User: The target is a gamma-glutamylcyclotransferase family protein from Variovorax.

Target sequence: MPHLVFVFGTLKEGYPNFATNRGRRIPGDFVTRERYPLYLMGERFSPWLVFLPGEGERIVGQLFEVDDAALAAMDLLERVSEADGYRRVPIGVEDVGEASGPPRIVHAYVKPPEQFDGAQARLGPLTEYTMAHAGLYRSRSATP

Starting binder: MSEEIDYYFREVEELARNNPEVFSEAKRAISDEVEDFSDDPEEYFESILSRFLEKAEELLKRRRQ

Backbone model:
């Protein structure tokens, strides 16, 4: 019954939008089986995982168990029904601490490649969205 | 603020369990009302959950007609 969702950006535990993630964290860190481009995009430095499997890097993130209500809330917040929103797709992930085994197929919120404008990419490609990156997310551009 | 989120979220969970058709319809009905940007994610999330429940109540009243 429960769903599994891989989160790689602001919905991660300890990160800016975690308050909106009503899932239960599966212990450990997870990494995508396929490579994907991860960029900080636009004036808000939003982390986009672009759905171009085989390009970029394998992405480190967290895995959450969510019920139907939590999944619906994520869909709404990621605006999956909107032309400029995210898409929820199945991806393969692996526990970083496990040496082998088939990947888990889980939900992830990705940006379709047709939405990606390289002129708006501020930082990347990345392997992991970190707290330093999160410091940029809620502010306008930092100016020295 | 998290207390309100917890309350509204539990209500959405009960809706999903008890009235899955209304749950699905309410989700669809408010999908175009969600904005791409917010400076206060907790306040934003609370408003989405509240709107979800308001739409669900509206739909339940129609079904009782």
């Amino acid at each position: 019954m429960p769903h599994l969702v891989f989160v790689f950006g602001t919905l991660k535990e300890g990160y800016p939008n975690f308050a909106t993630n009503r899932g239960r964290r599966i212990p450990g860190d997870f990494v995508t089986r396929e490579r994907y481009p991860l960029y900080l995009m636009g004036e808000r430095f939003s982390p986009w995982l672009v759905f171009l499997p085989g390009e970029g890097e394998r992405i480190v993130g967290q895995l959450f168990e969510v019920d139907d209500a939590a999944l619906a809330a994520m869909d709404l917040l990621e605006r999956v029904s909107e032309a400029d929103g995210y898409r929820r797709v199945p991806i393969g992930v692996e526990d970083v601490g496990e040496a082998s085994g088939p990947p888990r197929i889980v939900h992830a919120y990705v940006k379709p490649p047709e939405q990606f404008d390289g002129a708006q990419a501020r930082l990347g490609p990345l392997t992991e969205y970190t707290m330093a990156h999160a410091g940029l997310y809620r502010s306008r551009s930092a100016t020295p | 603020m998290s207390e309100e989120i917890d309350y509204y979220f539990r209500e959405v969970e009960e809706l999903a369990r008890n009235n899955p058709e209304v749950f699905s319809e309410a989700k669809r009905a408010i999908s175009d009302e969600v904005e791409d940007f917010s400076d206060d994610p907790e306040e934003y999330f609370e408003s989405i959950l509240s709107r979800f429940l308001e739409k669900a109540e509206e739909l339940l009243k129609r079904r009782r007609q």

All structures and binding effects here are predicted by a model, and none is an experimental finding.

What does V34W do to the binder?

Expert: Val34, in the binder's second helix, rests against the target's Leu76. The swap is predicted to be damaging. Trp34 loses that contact and only grazes the target's Glu82, probably because its large ring cannot fit where valine sits. The starting design remains the template.

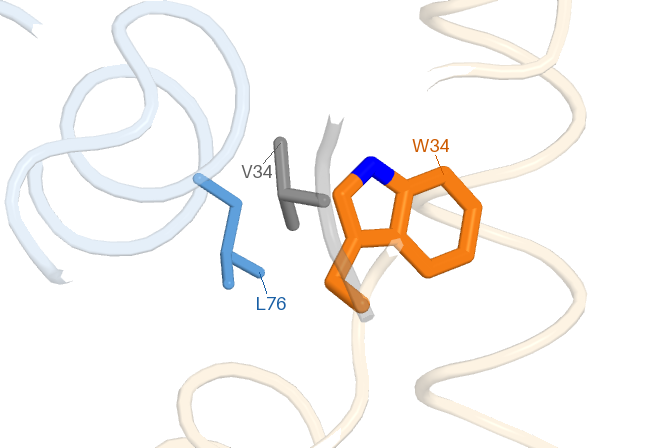
V34W beside target Leu76, with the old binder laid onto the new pose; close-ups show the old side chain gray, the new one orange and target residues blue. Throughout, dashed lines are the polar contacts of just the one model drawn; the text goes by what most predictions agree on, which may be fewer bonds.

User: What about F9Y?

Expert: Phe9, in the first helix, lies against the target's Arg22, Ala69 and Ala70. This mutant is far less likely to bind, by the model, which finds no reliable pose for it. Tyrosine adds only a hydroxyl, so the site may lack room or a partner for that group. Phe9 stays.

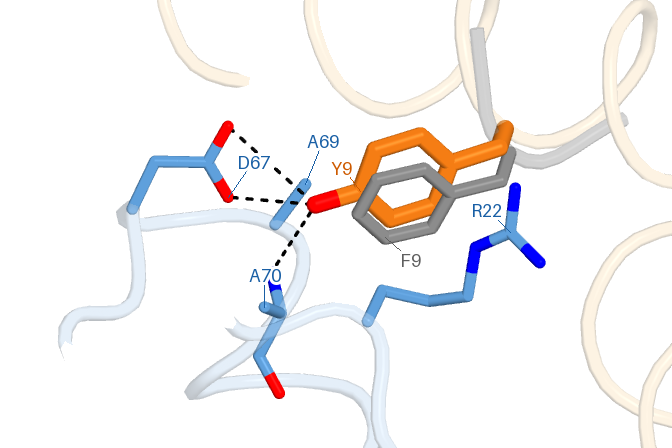
F9Y with target Arg22, Asp67, Ala69 and Ala70.

User: And F9W?

Expert: This puts a larger ring in the same spot by the target's arginine and alanines. It is predicted to destabilize the complex severely and is dropped. No dependable pose emerges, which suggests that the site cannot accept the extra bulk.

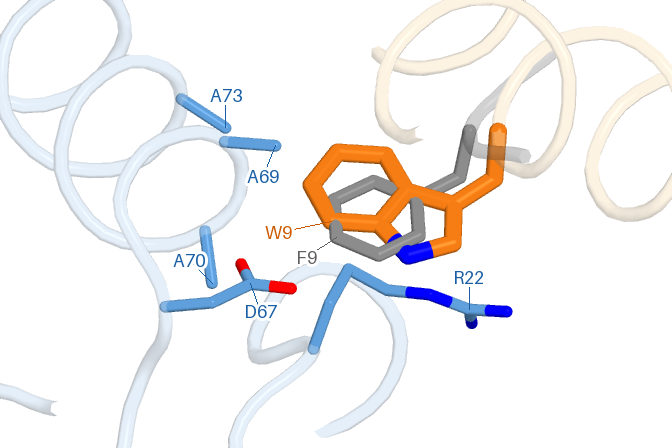
F9W with target Arg22, Asp67, Ala69, Ala70 and Ala73.

User: How does D6E fare?

Expert: Asp6, also in the first helix, forms a salt bridge with the target's Arg22. The swap is predicted to be tolerated, with no real gain, so the template keeps aspartate. Glu6 makes the same bridge, and charge seems to matter more here than length.

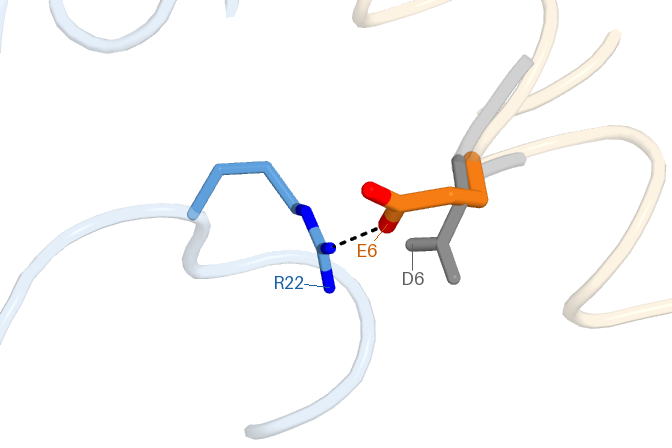
D6E with target Arg22.

User: What happens with F45L?

Expert: Phe45, in the third helix, reaches the target's Thr20, Arg22, Ala73 and Leu77. By the score, the mutant is far inferior, and it is discarded. The model cannot place it with confidence. Leucine is hydrophobic too, but probably cannot cover what the flat ring does.

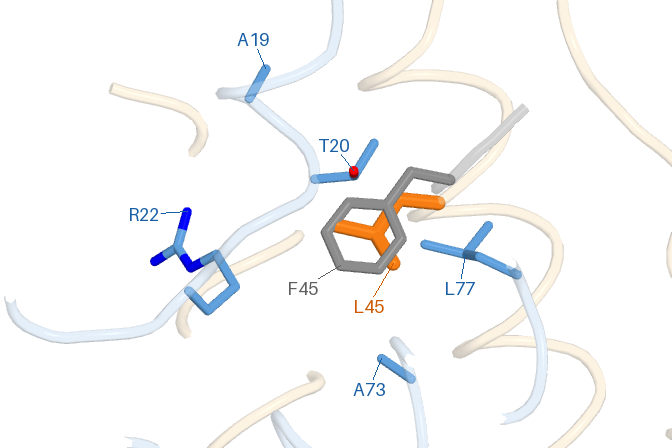
F45L with target Ala19, Thr20, Arg22, Ala73 and Leu77.

User: What does F9M give?

Expert: A flexible chain replaces the ring that meets the target's Arg22, Ala69 and Ala70. This is predicted to be very damaging, and the pose is uncertain. Together with the tyrosine and tryptophan results, it suggests that the site needs phenylalanine's particular shape, so Phe9 is kept.

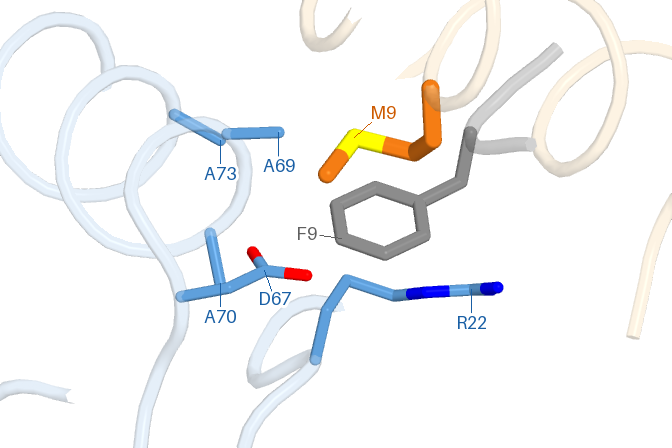
F9M with target Arg22, Asp67, Ala69, Ala70 and Ala73.

User: And E13D?

Expert: Glu13, in the first helix, touches the target's Asp67 and Ala69, despite sharing a negative charge with Asp67. The model rates the mutant much less likely to bind and gives it no trustworthy pose. Aspartate keeps the charge but may lack the reach for those contacts. The template is unchanged.

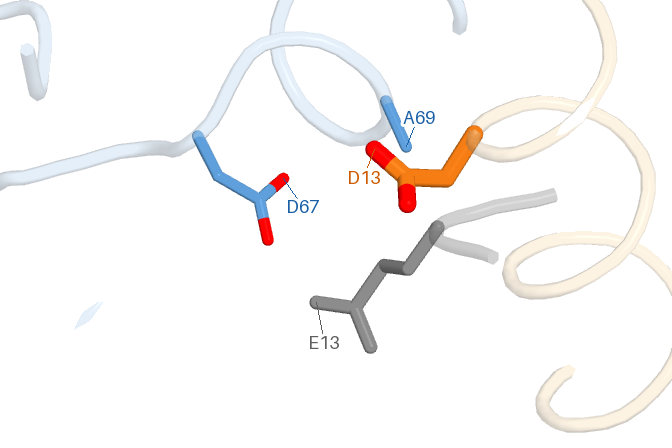
E13D with target Asp67 and Ala69.

User: What about P41N?

Expert: Pro41, early in the third helix, sits against the target's Asn17. The swap is predicted to destabilize the complex greatly and is not kept. Asn41 merely brushes the target's Asn17, Thr20 and Ser141. The binder gains hydrogen bonds from Asp40 to target Asn17 and from the Ser31 backbone to target Ser81, but its Asp32 approaches the like-charged target Glu82. Proline's rigidity may help hold this end of the helix in place.

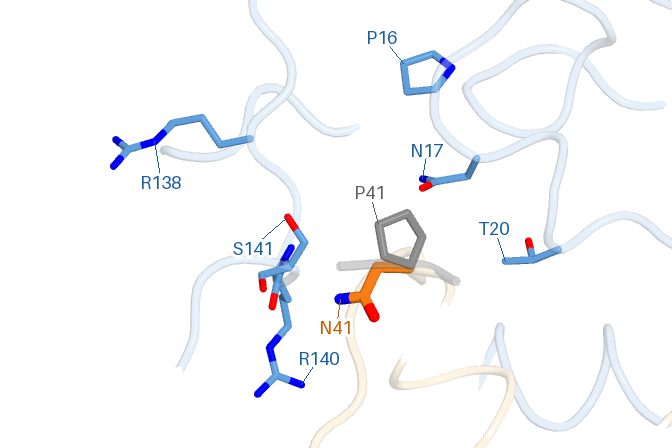
P41N with target Pro16, Asn17, Thr20, Arg138, Arg140 and Ser141.

User: How does S31A do?

Expert: Ser31, in the second helix, makes only glancing contact with the target's Leu76, Ser81 and Glu82. The swap is predicted to be advantageous, and this mutant becomes the template. Ala31 has the same faint contacts, so they do not explain the gain. Alanine's stronger preference for helices might.

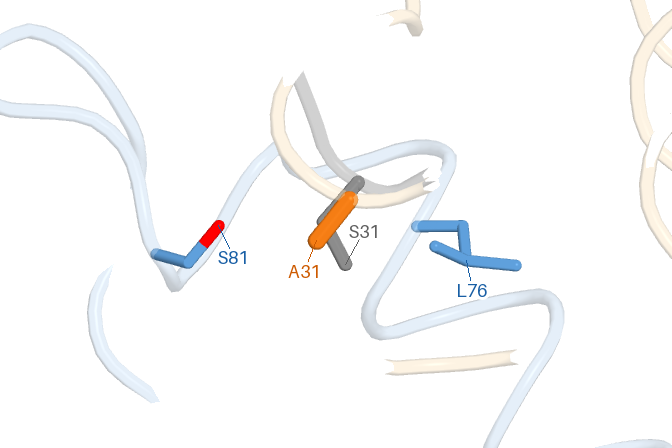
S31A with target Leu76 and Ser81.

User: What does I5V do?

Expert: Ile5, in the first helix, only skims the target's Arg22. The mutant is about level with the template by the score, so Ile5 stays. Val5 skims the arginine too, while the binder's Glu42 loses contact with target Ala19. Position 5 seems too peripheral for one methyl group to matter.

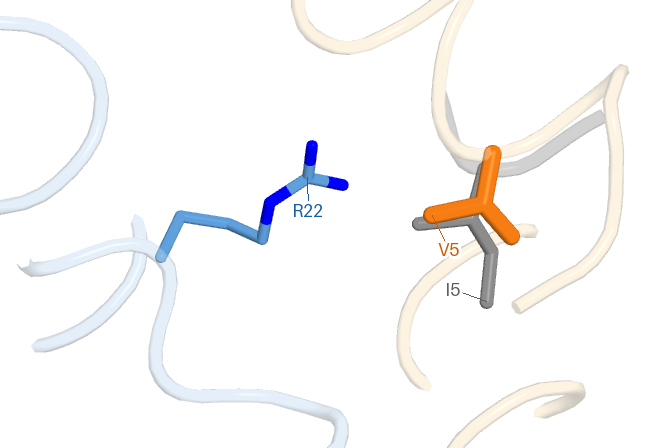
I5V with target Arg22.

User: And I48L?

Expert: Ile48, in the third helix, presses against the target's Leu76 and Leu77. This swap is predicted to stabilize the complex and joins S31A in the template. Leu48 keeps both contacts, and the binder's Phe37 now reaches target Asn17 and Leu77. Leucine branches farther from the backbone, which may suit the helix and let the hydrophobic surfaces settle together.

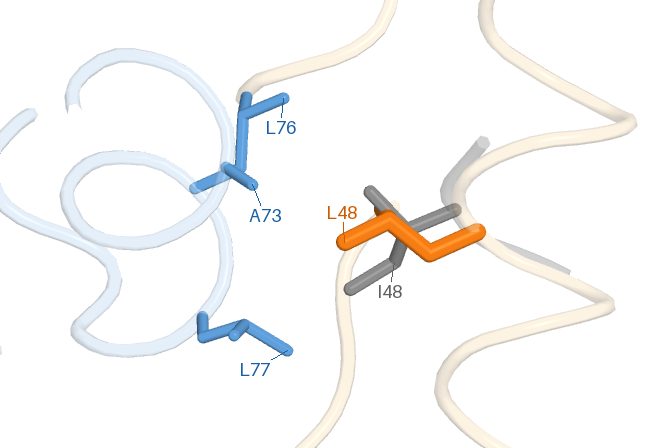
I48L with target Ala73, Leu76 and Leu77.

User: What does F9M do on this template?

Expert: Phe9 still meets the target's Arg22, Ala69 and Ala70. The mutant is far inferior by the score and is set aside. This time there is a pose, with Met9 keeping those contacts and adding target Ala73. However, the binder's Val12 leaves target Ala69, and its Glu13 shifts from target Asp67 to Asp68. Even with a new hydrogen bond from the binder's Ala31 backbone to target Arg79, methionine appears unable to seat the first helix as the ring does.

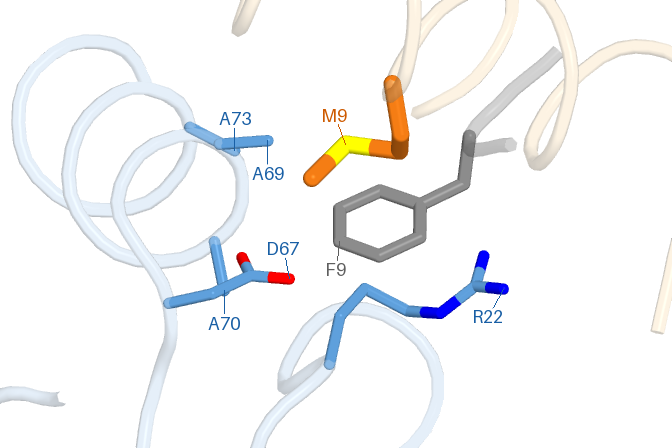
F9M with target Arg22, Asp67, Ala69, Ala70 and Ala73.

User: What about Y44R?

Expert: Tyr44, in the third helix, leans on the target's Leu77. By the model, the mutant is more likely to bind, and it becomes the template. Arg44 keeps the contact, plausibly through its hydrocarbon stem. Elsewhere on the binder, Val34 gains target Leu77, Leu48 gains target Ala73, and Glu35 takes over from Asp36 in a salt bridge to target Arg79. The binder's Phe37 loses the contacts it had gained. The benefit may come from this repacking, since arginine makes no salt bridge to the target itself.

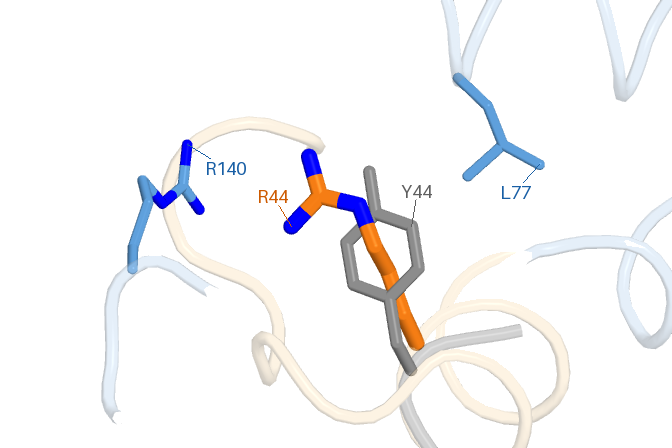
Y44R with target Leu77 and Arg140.

User: How does F52E fare?

Expert: Phe52, farther along the third helix, covers the target's Leu76. The swap is predicted to be severely damaging, and the template stands. No convincing pose is found, probably because a charged carboxylate is a poor neighbor for leucine and may also disturb the binder's core.

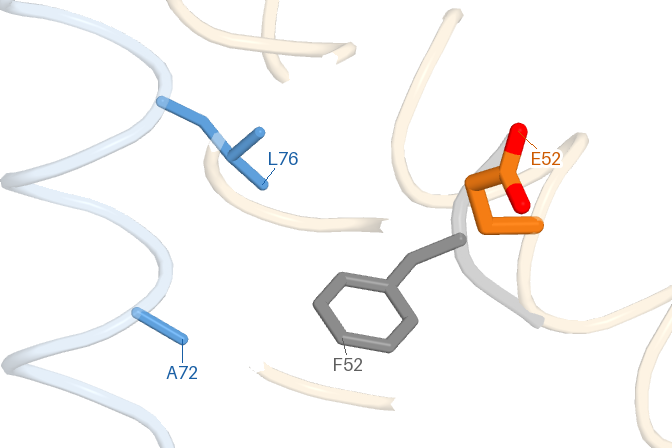
F52E, laid onto the earlier design's pose, with target Ala72 and Leu76.

User: And F45L on the present template?

Expert: Here Phe45 lies against the target's Thr20 and Arg22. Leucine is predicted to destabilize the complex sharply and is rejected. Leu45 keeps only Thr20. The binder's Phe9 gains target Ala73, but its Val34 and Arg44 lose target Leu77, and the bridge from its Glu35 to target Arg79 breaks. The ring seems to support contacts well beyond its own.

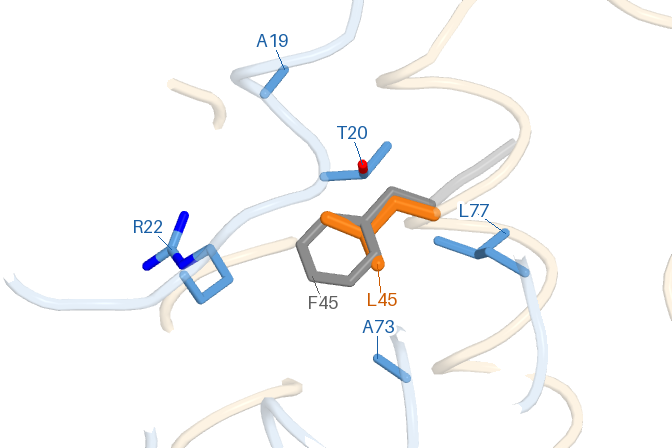
F45L with target Ala19, Thr20, Arg22, Ala73 and Leu77.

User: What happens with E35N?

Expert: Glu35, in the second helix, pairs its charge with the target's Arg79. The swap is predicted to be tolerated, without an advantage, so Glu35 remains. Asn35 rests against the arginine with no salt bridge, which suggests that the bridge adds little.

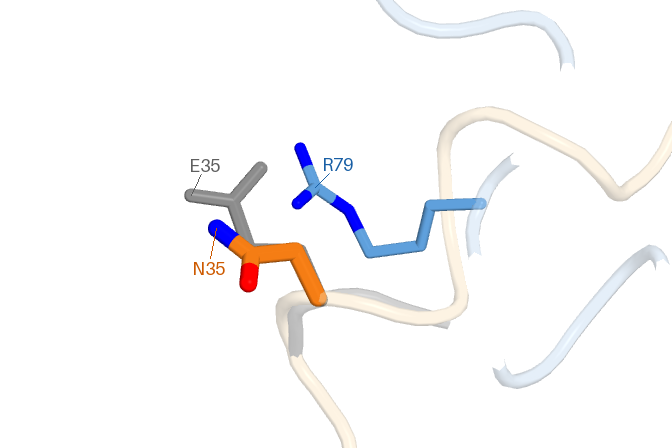
E35N with target Arg79.

User: What about E13L?

Expert: Glu13 still touches the target's Ala69 and the like-charged Asp67. The mutant is much less likely to bind, by the model, and is dropped. Its pose is unresolved, even though leucine removes the apparent repulsion. Since aspartate also fares badly, glutamate's length and polar tip may both matter, although the contacts do not show why.

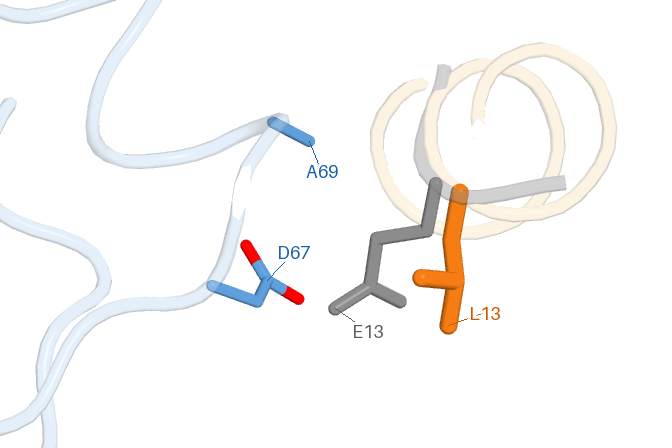
E13L, laid onto the earlier design's pose, with target Asp67 and Ala69.

User: And F45S?

Expert: A small polar group replaces the ring beside the target's Thr20 and Arg22. The result is far inferior by the score, with no reliable placement on the target. Like leucine, serine probably leaves too much of this surface uncovered. Phe45 stays.

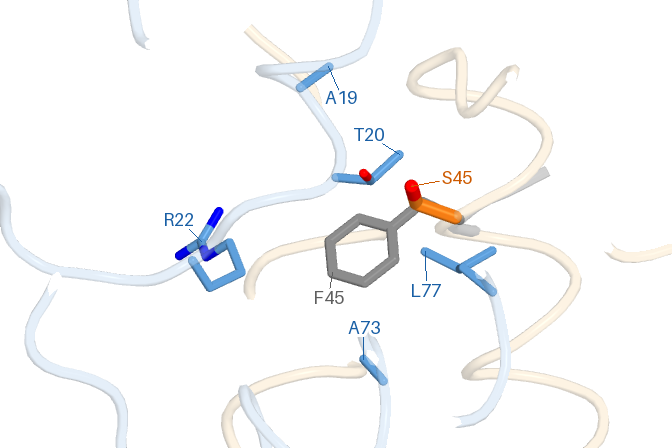
F45S, laid onto the earlier design's pose, with target Ala19, Thr20, Arg22, Ala73 and Leu77.

User: What does V34A do?

Expert: Val34 now touches both Leu76 and Leu77 of the target. The swap is predicted to be damaging and is not adopted. Ala34 has no lasting contact with the target, and the binder's Met1 and Arg44 lose target Ala19 and Leu77, respectively. Alanine seems too short here, as tryptophan seems too large.

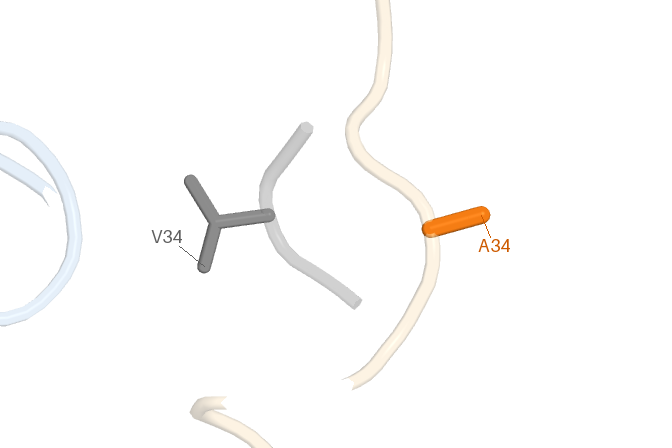
V34A, with the old binder laid onto the new pose and no target residue close enough to draw.

User: Which design is best overall?

Expert: The best is S31A/I48L/Y44R. By the model, it is far more likely to bind than the starting design, and its interface is predicted with confidence.

Final binder: MSEEIDYYFREVEELARNNPEVFSEAKRAIADEVEDFSDDPEERFESLLSRFLEKAEELLKRRRQ

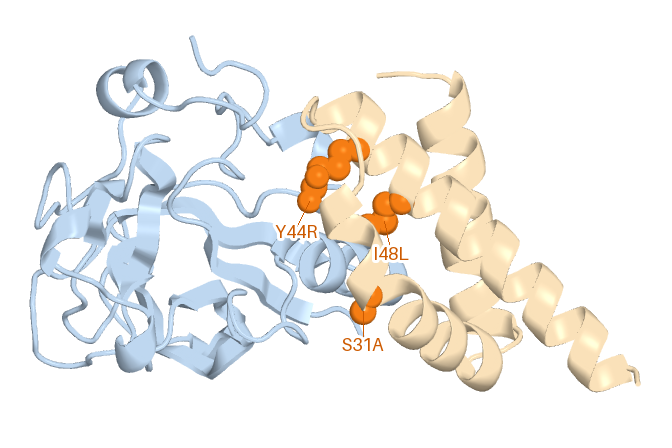
The final complex, with the target pale blue, the binder pale orange and side chains that differ from the start as orange spheres.

User: What does this target want from a binder?

Expert: The predictions favor close hydrophobic cover of the target helix that carries Ala69, Ala73, Leu76 and Leu77. On the binder, that means valine at 34, leucine at 48 and phenylalanine at 52 around the leucines, with phenylalanine at 9 and 45 flanking target Arg22. The binder's Val12, Phe23 and Ile30 add to this cover, and its Lys27 pairs with target Asp75, though none of these is varied.

They also favor keeping the binder's Glu13 and Pro41, with alanine at 31 and arginine at 44. There is more freedom at 6, where either acid pairs with target Arg22, and at 5 and 35, which accept valine and asparagine.

The changes to avoid, by the predictions, are a different ring or a flexible chain at 9, a smaller side chain at 45, a negative charge at 52, and anything much larger or smaller than valine at 34. The like charge beside target Asp67 is not, by itself, a reason to replace the binder's Glu13.